# Mutating a nanobody against a Thermococcus Mrr domain protein

The target is a restriction endonuclease type IV Mrr domain-containing protein from Thermococcus.

Target sequence: MEVLEIKVKSLLKEAEELCALHGFRAVREFRSKDGSRIDLVILKEDGKVLAVEFENSYKWIKQRILYNAVKAKRAGFNRLVIVYPFNNDPLSRSWVEEYVKDELGVELILVKPDGFLSTLKESLKVKDQ

Starting nanobody, numbered sequentially along its chain: EVQLVESGGGLVQAGGSLGLSCSASGLTFSVRYMGWYRQAPGKQREFVARIRSFGGTDYADTVKGRFTISRDNAKNTVYLQMNSLKPEDTAVYYCSSSLFGTPDYWGQGTLVTVSS

All structures and binding outcomes here are computed predictions, not measurements.

Step 1. If S53I/F100L is made, the binder is predicted to bind far worse. Its Ser53, in CDR2, only grazes target Leu110, whereas Phe100, in CDR3, nestles among target residues including Leu50, Arg79, Val81 and Ile109. The mutant cannot be placed reliably on the target. Losing the broad aromatic ring is a plausible cause, though S53I may contribute. The starting design stays.

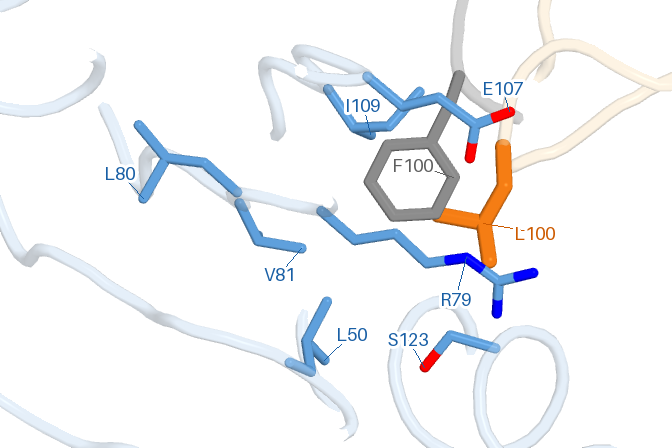
F100L near target Leu50, Arg79, Val81 and Ile109, with the old side chain gray, the new one orange and target residues blue. Each close-up shows one of several predicted models, with close polar atoms joined by dashes; the text follows the consensus of the predictions, so the two can differ.

Step 2. As far as predicted binding goes, T102R is about neutral. In CDR3, Thr102 hydrogen-bonds to target Glu107, which the arginine only brushes. Binder Arg50 also comes near the similarly charged target Lys101. The threonine's hydrogen bond seems dispensable, but the mutation is not kept.

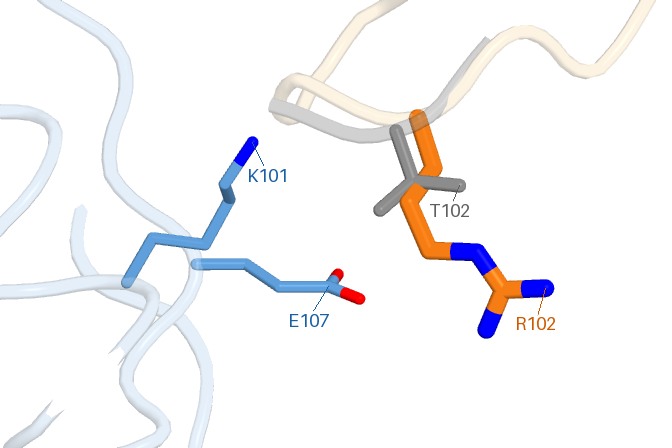
T102R beside target Lys101 and Glu107.

Step 3. Here's what Y33E/F54K does to this binder: it sharply lowers predicted affinity. Tyr33 in CDR1 rests against target Ile109, and Phe54 in CDR2 against target Tyr84, Asp89 and Leu110 through Lys112. With both rings exchanged for charged side chains, no dependable binding arrangement emerges. Neither mutation can be blamed individually, and both are dropped.

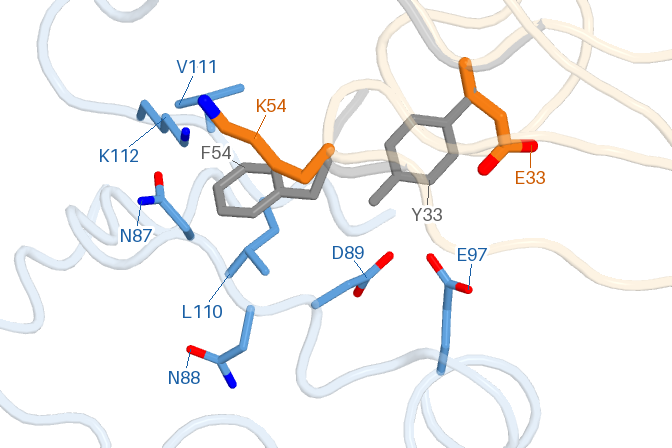
Y33E/F54K laid onto the earlier design's pose, near target Asp89, Glu97, Leu110 and Lys112.

Step 4. L27E/F100R versus the best design so far: much weaker in the prediction. Leu27 in CDR1 lightly contacts target Glu122, so a glutamate there could be repelled. Arginine at binder position 100 would bring charge into a largely hydrophobic patch beside target Arg79. Both explanations are inferences, since the mutant's placement is uncertain. The starting design stands.

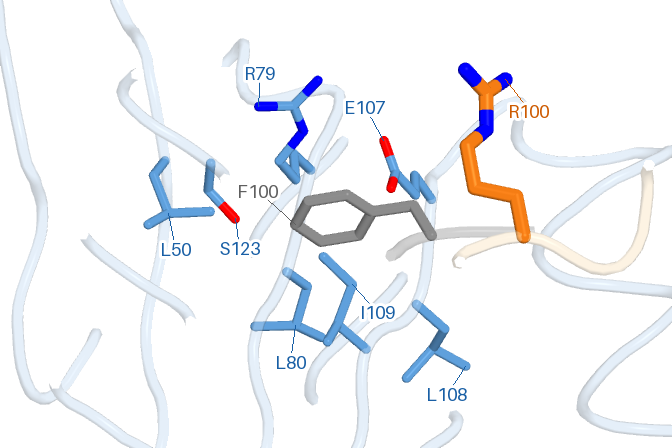
F100R among target Leu50, Arg79, Glu107 and Ile109.

Step 5. If G56A/T102R is made, the binder is expected to bind better. In CDR2, the backbone hydrogen bond from Gly56 to target Asp89 gives way to alanine packing against that residue. Binder Arg102 trades the threonine's bond to target Glu107 for a salt bridge with target Asp102. In CDR1, Val31 moves from target Gly115 to Ser118, Thr119 and Glu122. Since T102R alone is neutral, the gain probably comes from the alanine or the combination. Both mutations are carried forward.

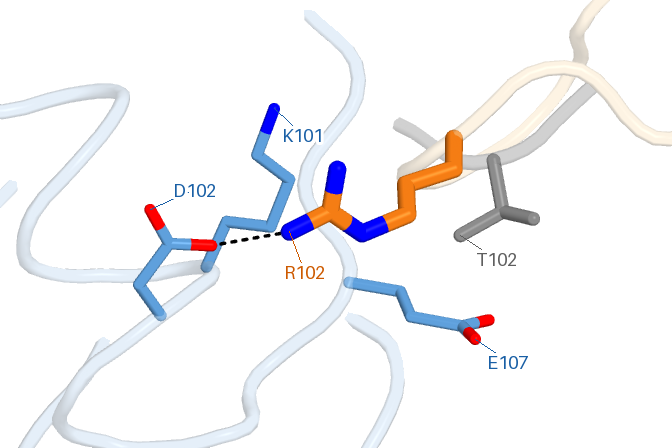
T102R with target Lys101, Asp102 and Glu107.

Step 6. For modelled binding, Y33E/F54R is beneficial. Binder Tyr33 gives up its contact with target Ile109 and a hydrogen bond to the Leu110 backbone, leaving a glutamate that hardly reaches target Lys101. Where binder Phe54 leaned on target Asp89, Leu110 and Lys112, arginine forms salt bridges with Asp89 and Glu97 and hydrogen-bonds to the Leu91 backbone. The nanobody shifts, bringing its Val31 onto target Ile109 and Val111. Arginine seems well matched to this acidic site, although this step cannot separate the mutations. Both are kept.

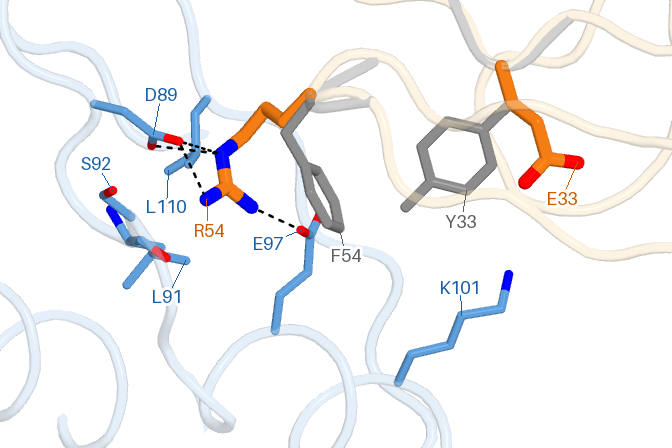
Y33E/F54R with the old binder laid onto the new pose, near target Asp89, Leu91, Glu97 and Lys101.

Step 7. Here's what V31I/A56D does: it greatly reduces computed affinity. The larger Ile31 sits against target Ser118 and Thr119 instead of Ile109 and Val111. The binder shifts, and its Arg54 loses the hydrogen bond to target Leu91. Binder position 56 has no consistent contact before or after. Extra bulk at 31 or negative charge in the loop facing the acidic site could be responsible. Neither mutation is kept.

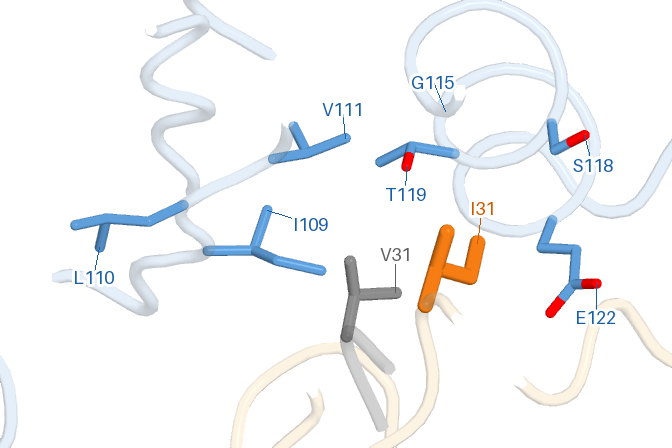
V31I with target Ile109, Val111, Ser118 and Thr119.

Step 8. R52G/F100D versus the best design so far: predicted to be far weaker. Removing Arg52 from CDR2 might relieve repulsion from target Lys101, but glycine can also loosen a loop. Aspartate at binder position 100 removes the ring that covers target Leu50, Ile109 and Val126, a likely cost. There is no trustworthy complex to settle the matter, and the pair is discarded.

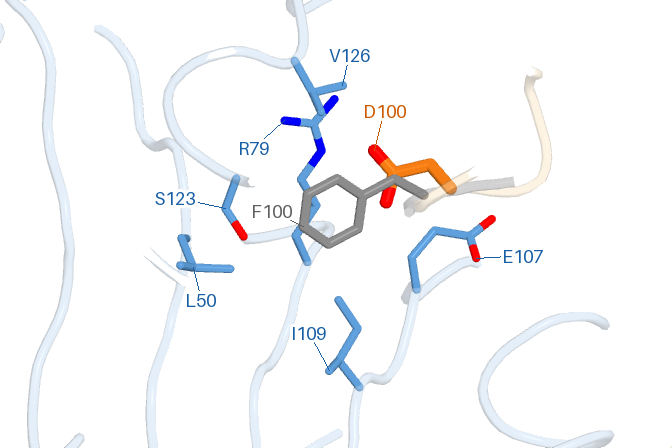
F100D laid onto the earlier design's pose, among target Leu50, Arg79, Ile109 and Val126.

Step 9. If T28M/R52N is made, binding is predicted to be much worse. Thr28 in CDR1 hydrogen-bonds to target Ser118 and Glu122, and methionine has no hydroxyl to do the same. Asparagine at binder position 52 removes the positive charge near target Lys101. The mutant finds no convincing position, so either mutation could be at fault, and neither is retained.

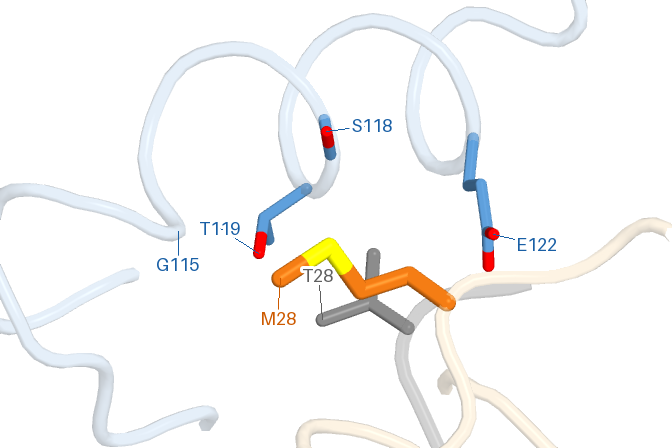
T28M near target Gly115, Ser118, Thr119 and Glu122.

Step 10. As far as computed binding goes, F100L/G101L is strongly detrimental. Leucine keeps binder position 100 hydrophobic but lacks the flat ring that lies against target Leu50, Arg79 and Ile109. Neighbouring Gly101 only skims target Lys101 and Glu107, yet a side chain there could strain CDR3. The mutant's docking is too uncertain to tell these effects apart, and it is set aside.

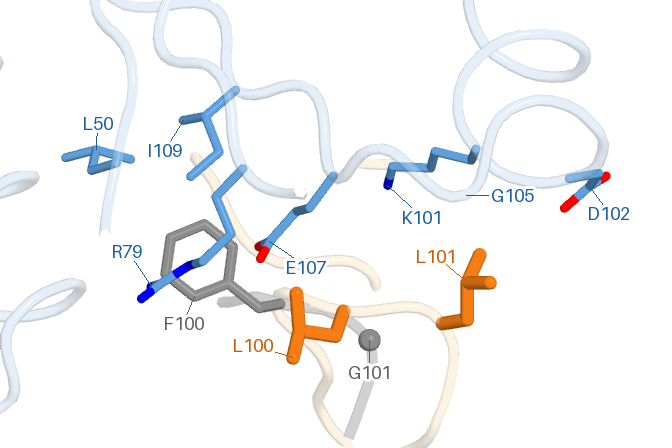
F100L/G101L near target Leu50, Arg79, Lys101, Glu107 and Ile109.

Step 11. Here's what R54F does to this binder: it lowers predicted affinity. The restored phenylalanine touches target Asp89, Leu110 and Lys112, but cannot make arginine's salt bridges or its hydrogen bond to Leu91. The binder shifts, and its Val31 leaves target Ile109 and Val111. This single reversal shows that Arg54 itself contributes, probably through those polar contacts. Arginine stays.

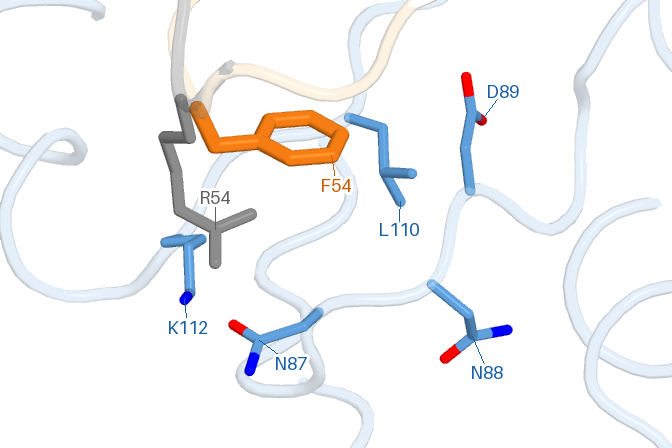
R54F with the old binder laid onto the new pose, beside target Asp89, Leu110 and Lys112.

Step 12. L27E/R54K versus the best design so far: much weaker, as modelled. Lysine preserves the charge facing target Asp89 and Glu97, but it is shorter than arginine and lacks the branched tip that can span several partners. Binder Glu27 again risks repulsion from target Glu122. With no reliable structure for the complex, the cause remains open. The pair is dropped.

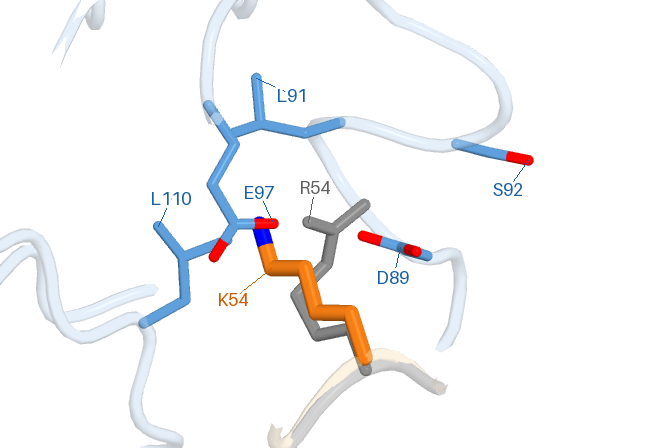
R54K laid onto the earlier design's pose, near target Asp89, Leu91 and Glu97.

Step 13. If L27R/D104G is made, the binder is expected to bind far worse. Its Leu27 only grazes target Glu122, and Asp104 in CDR3 only grazes target Val126, yet the mutant cannot be positioned with confidence. Such marginal contacts do not explain the loss, though these residues may support the shapes of their loops. Both stay as they were.

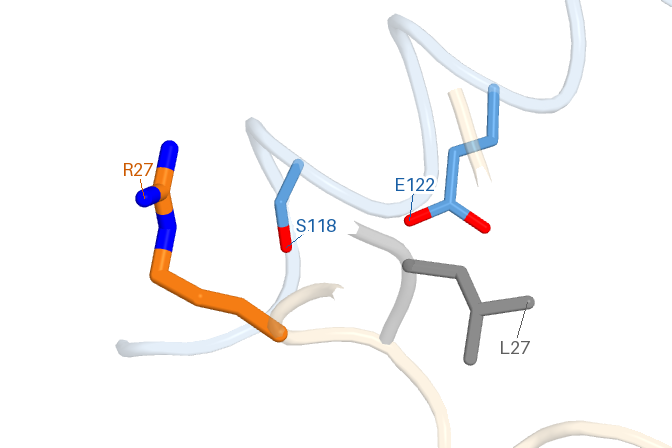
L27R laid onto the earlier design's pose, near target Ser118 and Glu122.

Step 14. For predicted binding, R54N is severely detrimental. The short, neutral asparagine scarcely reaches target Asn88 and Asp89, and arginine's salt bridges and backbone hydrogen bond disappear. The nanobody shifts so that its Arg52 pairs with target Asp89 and Glu97, but this does not compensate. It seems to matter which position supplies the charge. Arg54 is retained.

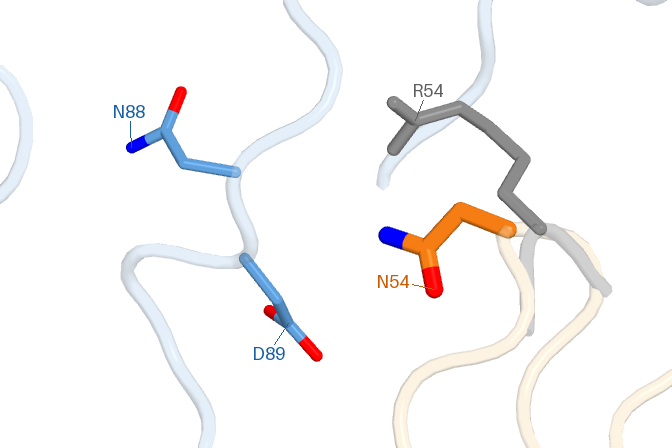
R54N with the old binder laid onto the new pose, beside target Asn88 and Asp89.

Step 15. Here's what P103I does: it raises predicted affinity. Neither proline nor isoleucine at this CDR3 position keeps contact with the target. The adjacent binder Arg102, however, now lies against target Val126 and hydrogen-bonds to the Lys127 backbone, despite approaching the positive target Arg79. Removing proline's backbone constraint may let the loop settle more favorably. The mutation is carried forward.

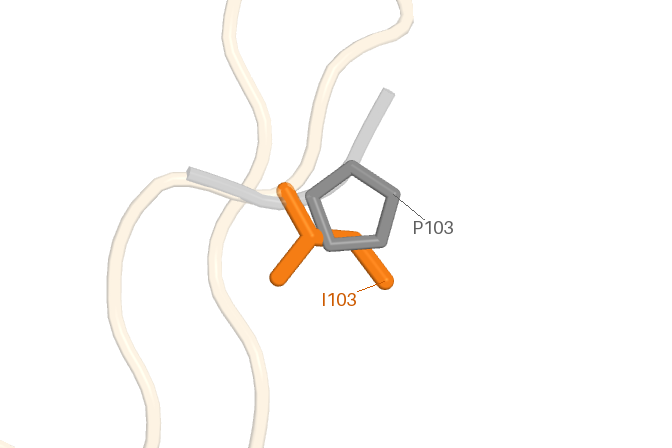
P103I, with no target residue close enough to be drawn.

Step 16. F100D versus the best design so far: far weaker by prediction. The aspartate gains a salt bridge with target Arg79 and a hydrogen bond to Ser123, but gives up the ring's contacts with Leu50, Val81, Glu107 and Ile109. Binder Leu99 and Arg102 also lose their hold on target Val126. The new polar contacts apparently cannot repay the lost hydrophobic packing, so Phe100 stays.

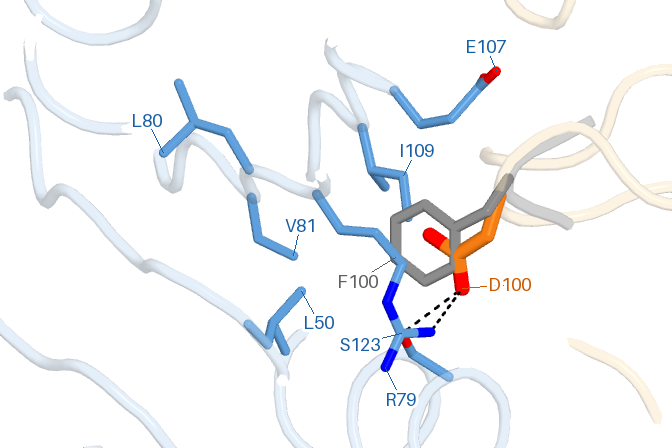
F100D among target Leu50, Arg79, Val81, Ile109 and Ser123.

Step 17. If R54K/R102K is made, computed binding becomes far worse. Binder Arg54 links target Asp89, Glu97 and Leu91, while binder Arg102 runs along target Val126, Lys127 and Asp128. Lysines conserve both charges, yet no credible complex results. Arginine's shape and hydrogen bonding therefore seem to matter at one or both positions. Neither mutation is kept.

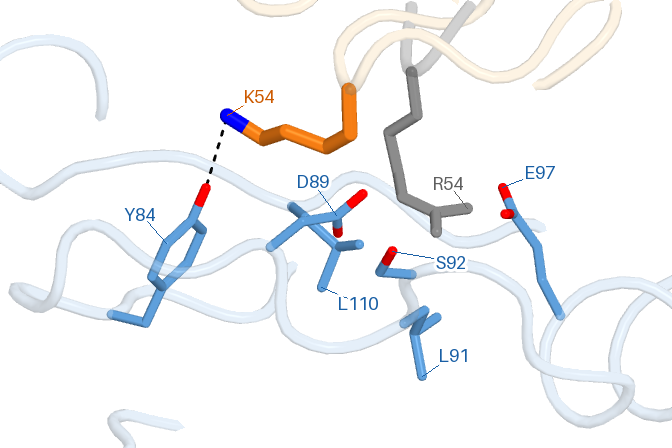
R54K near target Tyr84, Asp89, Leu91 and Glu97.

The best design overall comes from step 15. It carries Y33E/F54R/G56A/T102R/P103I, has a confidently modelled interface, and is predicted to bind far better than the starting nanobody.

Final sequence: EVQLVESGGGLVQAGGSLGLSCSASGLTFSVREMGWYRQAPGKQREFVARIRSRGATDYADTVKGRFTISRDNAKNTVYLQMNSLKPEDTAVYYCSSSLFGRIDYWGQGTLVTVSS

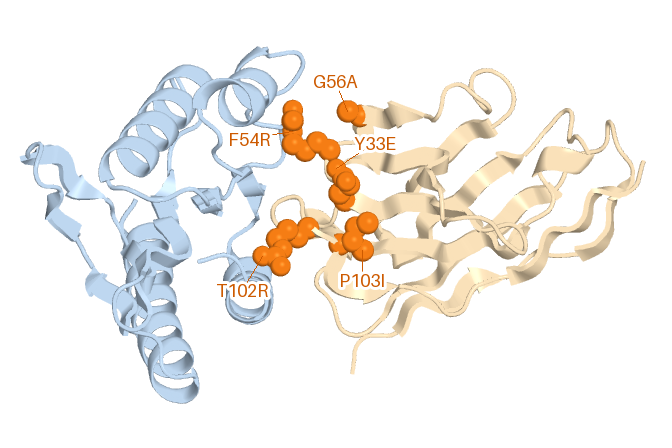
The whole final complex, with the target pale blue, the binder pale orange and side chains that differ from the start as orange spheres.

The predictions favor a binder anchored at positions 54 and 100. At 54 they favor arginine, which reaches target Asp89, Glu97 and the Leu91 backbone. Phenylalanine does worse, asparagine far worse, and lysine fails in every pairing tried. At 100 they favor phenylalanine against target Leu50, Arg79, Val81 and Ile109. Aspartate alone is very costly there, while leucine and arginine fare badly but are tested only alongside other mutations.

Around these anchors, binder Thr28 hydrogen-bonds to target Ser118 and Glu122, binder Arg32 forms a salt bridge with that glutamate, and the binder's hydrophobic Val31 and Leu99 cover target Ile109. Binder Arg102 follows the target's C-terminal stretch, with isoleucine favored over proline next to it. The separate contributions of binder Glu33 and Ala56 remain unresolved.

The predictions argue against trading hydrophobic packing at position 100 for a salt bridge, treating lysine as interchangeable with arginine, or assuming that loop residues with little target contact are free to change.